# Side-chain edits in a minibinder against a bacterial carbonic anhydrase

The target is a bacterial carbonic anhydrase.

Target sequence: MKFCTAINCMDGRVQLPVIKYLQNRFDAEYVDAITEAGANRVLAIRDDPHLVESMLEKLKISLEKHHSVGVAIVGHYDCAGNPADRDEQIKHTKETIDFIHRHYPKIEIIGLWVDENWKVNEVA

Starting binder sequence: SLILTPEELEESVRLIMEDIRDYIDKFIRYMKEGDREKASKALMMAIIDSKWMLEMLENAYKNL

Predicted complex (target, then binder):
Amino acid sequence: MKFCTAINCMDGRVQLPVIKYLQNRFDAEYVDAITEAGANRVLAIRDDPHLVESMLEKLKISLEKHHSVGVAIVGHYDCAGNPADRDEQIKHTKETIDFIHRHYPKIEIIGLWVDENWKVNEVA
Amino acid sequence: SLILTPEELEESVRLIMEDIRDYIDKFIRYMKEGDREKASKALMMAIIDSKWMLEMLENAYKNL
């Protein structure tokens, strides 16, 4: 069984689009879901350490127990938990990639943007 | 478990230690400013990164 990991917003509108994209992108049967409201902001800003720790513990399970072959950090249009515009959300996504890369330097990590048409774009 | 080369380990540990330094600096600054909530959060981030770094070092030691 082949896994990958989505660190994504909890927003229901982006779940299936991101899952479908990642199954194809990583050739993975399963996508582990790690969610928060504005997950990319949570890990970029890290002003709530309890949420950061909770997300990192889930990521560790996905990478070390499920052997996920890649990780996606997701931002999206109209995100209540991260109300920043596209460019700032992409900046948060890149900051999150850098943060995770310090802990897992060998894992492929990509950044996704789900646009106003609910289409997935790989932006990092 | 993910096995790092000595060079990869050095780079990761160095970057994490820089982050820990920054969190401790923020902790000290917020304590001087009387902002106990932000100080607590900065210190907790230092703890989180320290635990992660310890695990990386333990894994490297175990794989010698």
């Amino acid at each position: 069984m082949k896994f990958c990991t989505a660190i994504n917003c909890m927003d229901g509108r982006v779940q299936l689009p991101v899952i479908k994209y990642l199954q194809n992108r990583f050739d993975a049967e399963y996508v582990d879901a790690i969610t928060e409201a504005g997950a990319n902001r949570v890990l970029a800003i890290r002003d709530d350490p309890h949420l950061v720790e909770s997300m990192l513990e889930k990521l560790k399970i996905s990478l070390e127990k499920h052997h996920s072959v890649g990780v996606a950090i997701v931002g999206h249009y109209d995100c209540a938990g991260n109300p920043a515009d596209r460019d700032e959300q992409i900046k948060h996504t890149k900051e999150t990639i850098d943060f995770i890369h310090r802990h897992y330097p060998k894992i492929e990590i990509i950044g996704l943007w789900v646009d106003e048409n609910w289409k997935v774009n790989e932006v990092a | 478990s993910l096995i790092l080369t000595p060079e990869e380990l050095e780079e990761s540990v160095r970057l994490i230690m820089e982050d820990i330094r920054d969190y401790i600096d923020k902790f000290i600054r917020y304590m001087k400013e009387g902002d106990r909530e932000k100080a607590s959060k900065a210190l907790m981030m230092a703890i989180i990164d320290s635990k992660w770094m310890l695990e990386m070092l333990e894994n490297a030691y175990k794989n010698l």

All structures and effects described here are computed predictions, not experimental measurements.

## 1. Binder positions 12 and 49

With S12->D + D49->P, predicted affinity decreases. In the first helix, S12 hydrogen-bonds to the backbone of target R102, whereas aspartate only rests against target P105. In the second helix, proline gives up the hydrogen bond from D49 to target H103 and may also strain the helix. Either edit could be responsible, and the starting design remains the baseline.

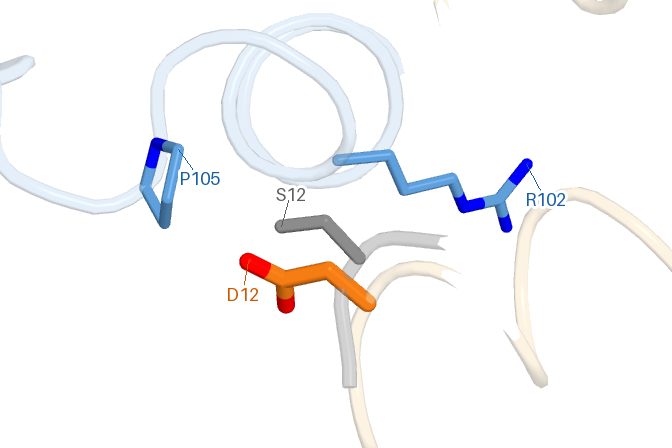
S12->D is shown beside target R102 and P105, with the old side chain in gray, the new one in orange and target residues in blue. In every panel, a dashed line is a polar contact in that particular model; the text goes by what most predictions agree on, which may be fewer bonds.

## 2. Binder positions 6 and 52

P6->K + W52->R leaves predicted affinity essentially unchanged. Neither residue at position 6 keeps contact with the target. W52, in the second helix, lies against target L56, H103 and Y104; arginine loses L56 but hydrogen-bonds to the other two, perhaps an even trade.

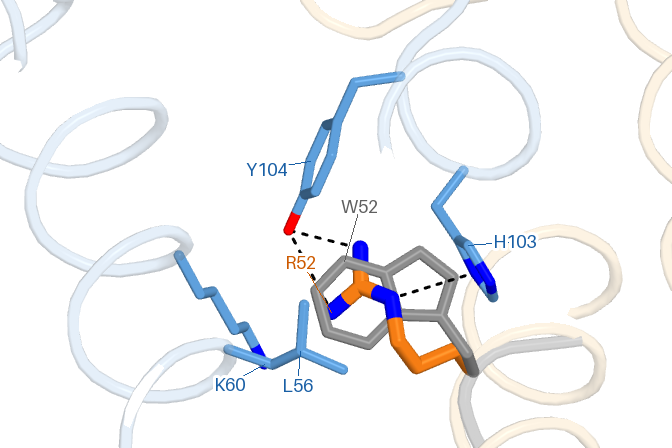
W52->R is shown with target L56, K60, H103 and Y104.

## 3. Binder position 4

The predicted effect of L4->F is neutral. In the N-terminal loop, leucine touches target P105 and K106, while phenylalanine reaches only P105. The larger ring appears to offer no advantage.

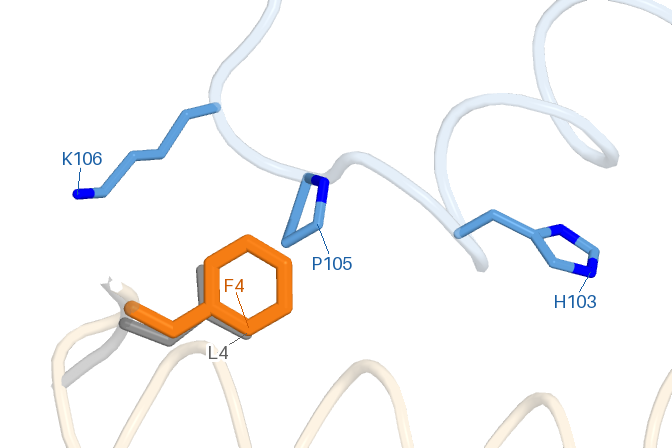
L4->F is shown with target H103, P105 and K106.

## 4. Binder positions 26, 36 and 52

For K26->Q + R36->K + W52->Y, predicted affinity holds steady. Positions 26 and 36 make no lasting target contact. Tyrosine keeps target L56 and H103, loses Y104 and hydrogen-bonds to the L56 backbone. Tryptophan thus seems dispensable here.

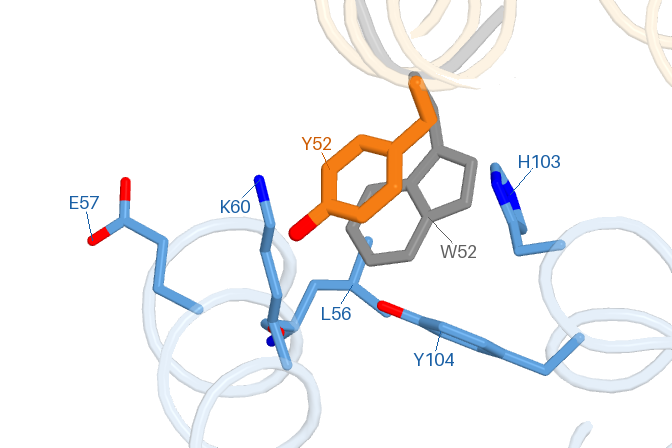
W52->Y is shown with target L56, E57, K60, H103 and Y104.

## 5. Binder positions 12 and 56

Predicted affinity falls sharply with S12->D + M56->H. Aspartate again forfeits the hydrogen bond to target R102, and binder I3, L4 and I16 each lose a contact along target residues 102–106. Histidine bonds to the backbone of target H103, which methionine only grazed, but this does not rescue the mutant. The recurrence of S12->D makes it a suspect, although it is not isolated.

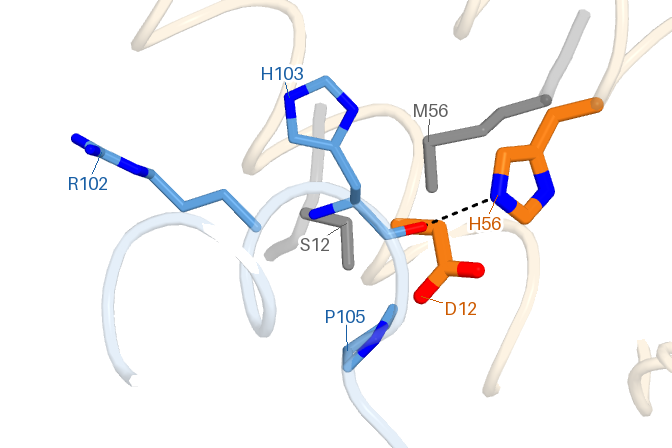
S12->D + M56->H is shown with target R102, H103 and P105.

## 6. Binder position 41

K41->Y has a negative predicted effect. Both side chains sit against target P49 from the second helix, so the contacts do not explain the loss. The flexible, charged lysine may better suit a site near target D47.

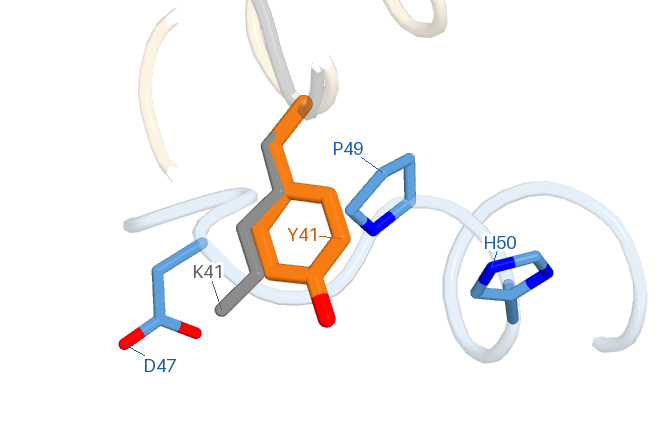
K41->Y is shown with target D47, P49 and H50.

## 7. Binder position 4

L4->V makes no appreciable difference to predicted affinity. Valine preserves the contacts with target P105 and K106. Binder I3 loses its backbone hydrogen bond to target K106, while binder W52 gains contact with target K60. Position 4 apparently tolerates hydrophobic residues of different sizes.

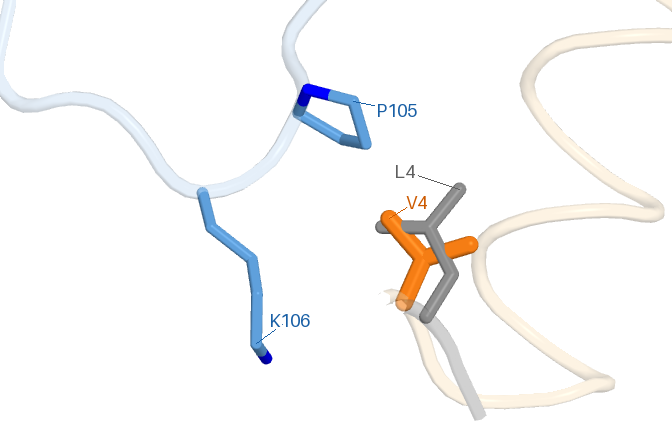
L4->V is shown with target P105 and K106.

## 8. Binder positions 4 and 44

With L4->P + M44->H, predicted affinity increases. In the second helix, methionine touched only target P49; histidine retains that contact, adds target H50 and hydrogen-bonds to target E53. Proline largely withdraws from target P105 and K106, and the I3 backbone bond disappears, although binder E8 now reaches P105. A polar ring paired with a carboxylate is a plausible source of the gain, but neither edit is tested alone. This mutant becomes the baseline.

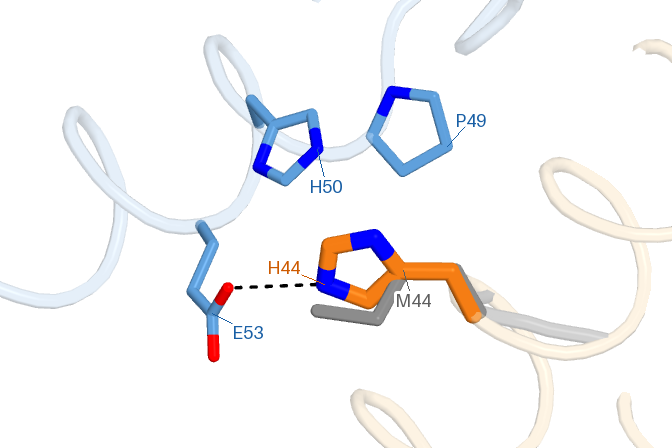
M44->H is shown with target P49, H50 and E53.

## 9. Binder position 3

Predicted affinity is much the same after I3->T. Both loop residues merely brush target K106, so the added polarity probably has little to act on.

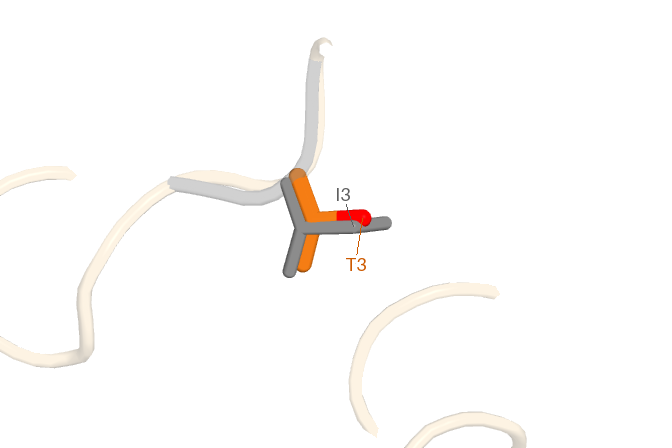
I3->T is shown, with no target residue near enough to draw.

## 10. Binder position 32

K32->R is also neutral in its predicted effect. The edit conserves a positive charge at a first-helix position with no steady target contact.

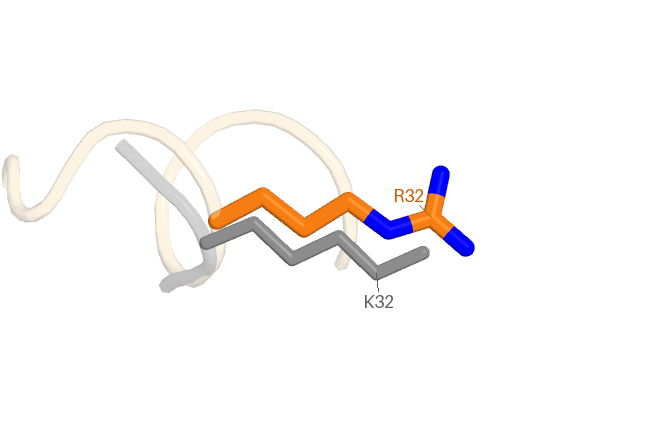
K32->R is shown, with no target residue within drawing range.

## 11. Binder positions 2, 12 and 15

L2->W + S12->K + L15->E produces a large decrease in predicted affinity. Tryptophan loses the faint contacts of L2 with target L63, E64 and K106. Lysine exchanges the serine's backbone hydrogen bond for contact with target P105, and glutamate scarcely reaches target R102, against which L15 packed. Loosening two holds on that arginine probably matters, and the new negative charge forms no compensating salt bridge.

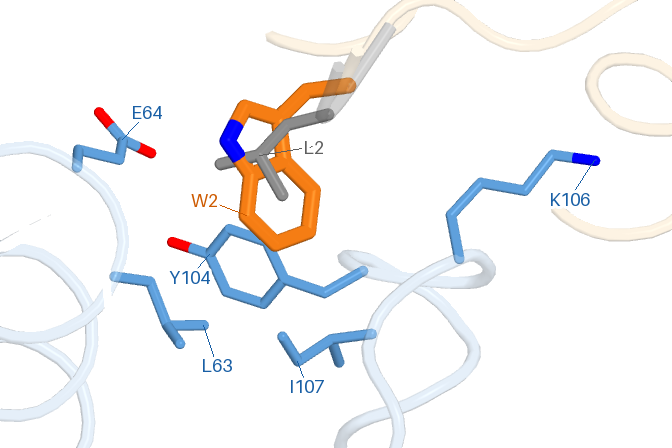
L2->W is shown with target L63, E64, Y104, K106 and I107.

## 12. Binder positions 12, 51 and 52

The predicted effect of S12->W + K51->R + W52->Y is strongly negative. R51 forms a salt bridge with target E53, and Y52 again bonds to the backbone of target L56. However, W12 lies against target P105 and K106 without the bond to R102, and binder E8 and L15 lose their packing against the target. Since tyrosine was tolerated earlier, bulk at position 12 is the likelier cause.

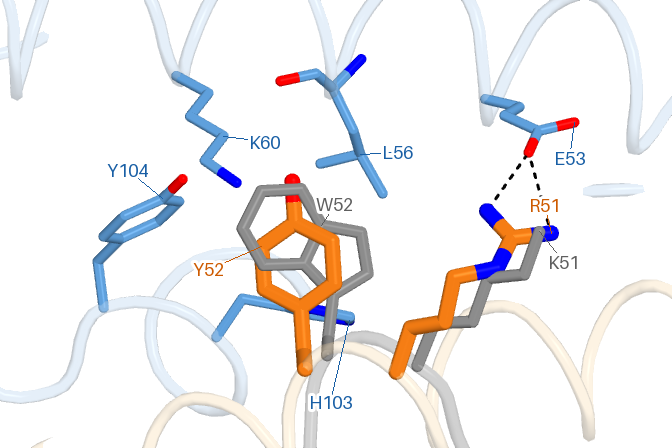
W52->Y + K51->R is shown with target E53, L56, K60, H103 and Y104.

## 13. Binder positions 12, 44 and 45

With S12->E + H44->N + M45->H, predicted affinity falls steeply. The complex cannot be modelled reliably, so the new contacts are unknown. The edits replace the serine bonded to target R102, the histidine bonded to target E53 and the methionine lying across target R46, P49 and V52. Their separate contributions cannot be resolved.

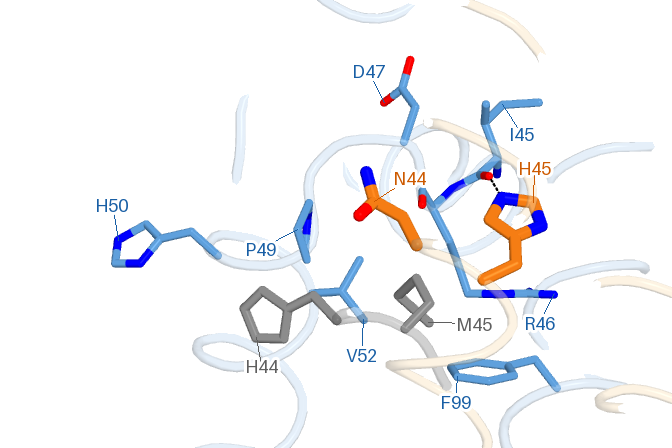
M45->H + H44->N is shown with target R46, P49, H50, V52 and F99, among others.

## 14. Binder positions 19, 45 and 52

Predicted affinity decreases for D19->E + M45->V + W52->L. The longer glutamate bridges to target R46 as well as R102, but binder Y23 loses its hydrogen bond to R46. Valine retains only target P49 of the methionine's three partners, and leucine retains only target H103. The shorter reach at position 45 may contribute, though the mutant does not single it out.

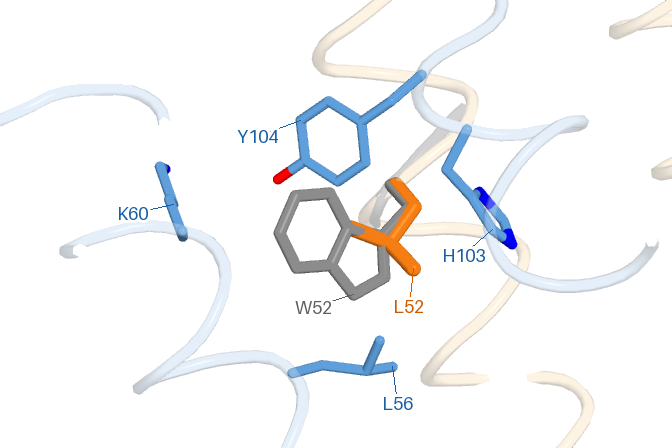
W52->L is shown with target L56, K60, H103 and Y104.

## 15. Binder positions 10, 26 and 60

E10->K + K26->R + A60->S has a positive predicted effect. None of these helical positions makes steady target contact before or after, and the only addition is binder M56 meeting target P105. The contacts therefore explain little; a shift in charge or helix placement is possible. All three edits enter the baseline.

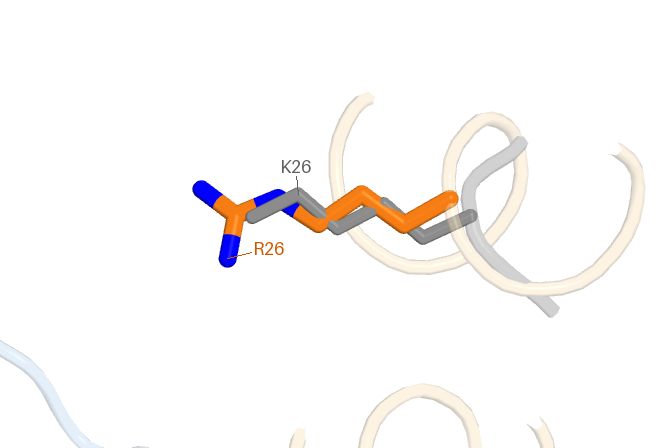
K26->R is shown, with no target residue close enough to appear.

## 16. Binder positions 55 and 56

Predicted affinity falls with E55->Y + M56->V. Late in the second helix, tyrosine replaces a salt bridge to target K60 with packing against K60 and E64 and a hydrogen bond to E64. Valine hardly reaches target H103 and loses P105, both of which methionine covered. The lost charge pair, the shorter side chain or both may be responsible.

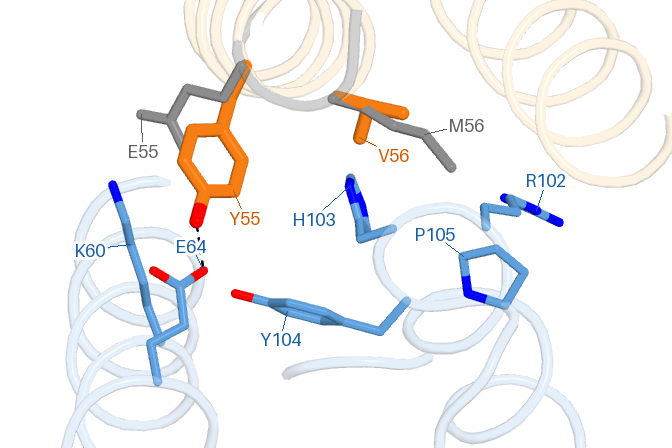
E55->Y + M56->V is shown with target K60, E64, H103 and P105, among others.

## 17. Binder positions 15, 45 and 55

For L15->K + M45->E + E55->L, predicted affinity decreases greatly. No dependable binding arrangement emerges, so any explanation is tentative. Lysine would bring a like charge to target R102, glutamate would put a charge near the nonpolar target P49 and V52, and leucine cannot form the salt bridge to target K60.

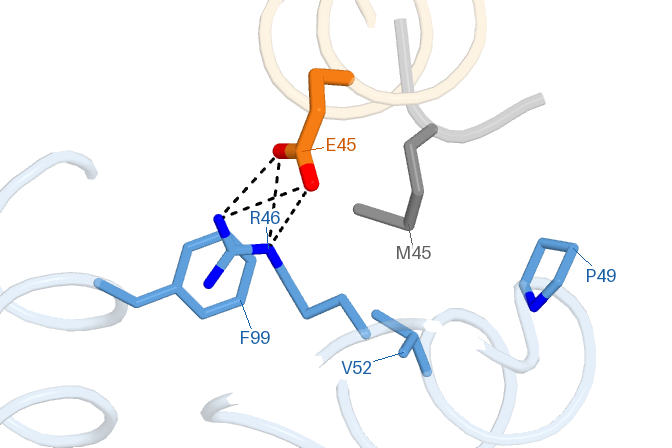
M45->E is shown with target R46, P49, V52 and F99.

## 18. Binder position 52

With W52->G, predicted affinity rises. Tryptophan lay against target L56, H103 and Y104, whereas glycine only skims H103. Binder E55 gains packing against target K60, while binder L2 and M56 lose target Y104 and P105, respectively. These contacts do not readily explain the gain. Removing the side chain may let the helix settle more favorably, consistent with none of the larger replacements appearing in an improved mutant. The edit is kept.

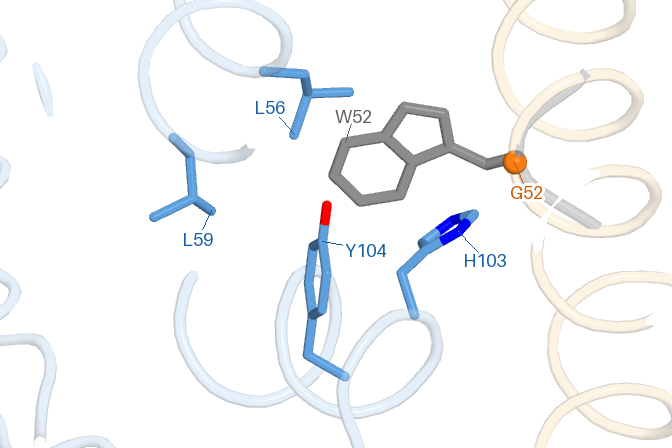
W52->G is shown with target L56, L59, H103 and Y104.

## The final design and what the target favors

The best design carries L4->P + E10->K + K26->R + M44->H + W52->G + A60->S. Its predicted affinity is far above that of the start, and its interface is modelled with confidence.

Final binder sequence: SLIPTPEELKESVRLIMEDIRDYIDRFIRYMKEGDREKASKALHMAIIDSKGMLEMLENSYKNL

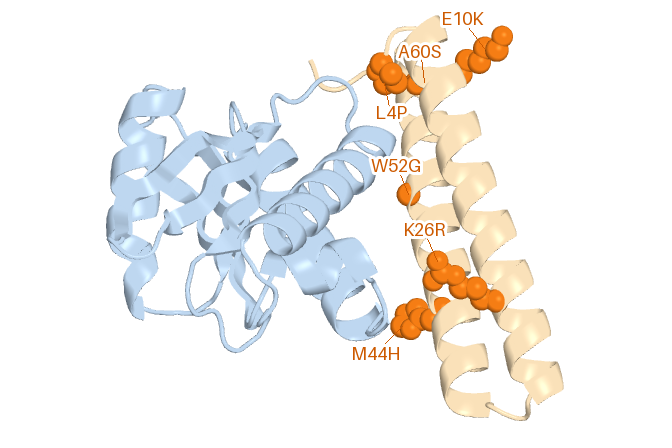
The final complex is shown with the target in pale blue, the binder in pale orange and the changed side chains as orange spheres.

Around target R102, the predictions favor a small hydrogen-bonding serine at binder position 12, nonpolar L15 and I16, and acidic D19. Around target R46, P49, V52 and E53, they favor hydrogen bonds from binder Y23 and H44, with packing from K41, M45 and I48. Binder D49 and M56 engage target H103, while acidic E8 and E55 pair with target K106 and K60. Position 52 does best with no side chain, and positions 3 and 4 are permissive.

The predictions argue against tyrosine at binder position 41. They also discourage charged or bulky residues at 12, charges at 15, polar or short residues at 45 and loss of the acid at 55, although these appear only in combination with other edits.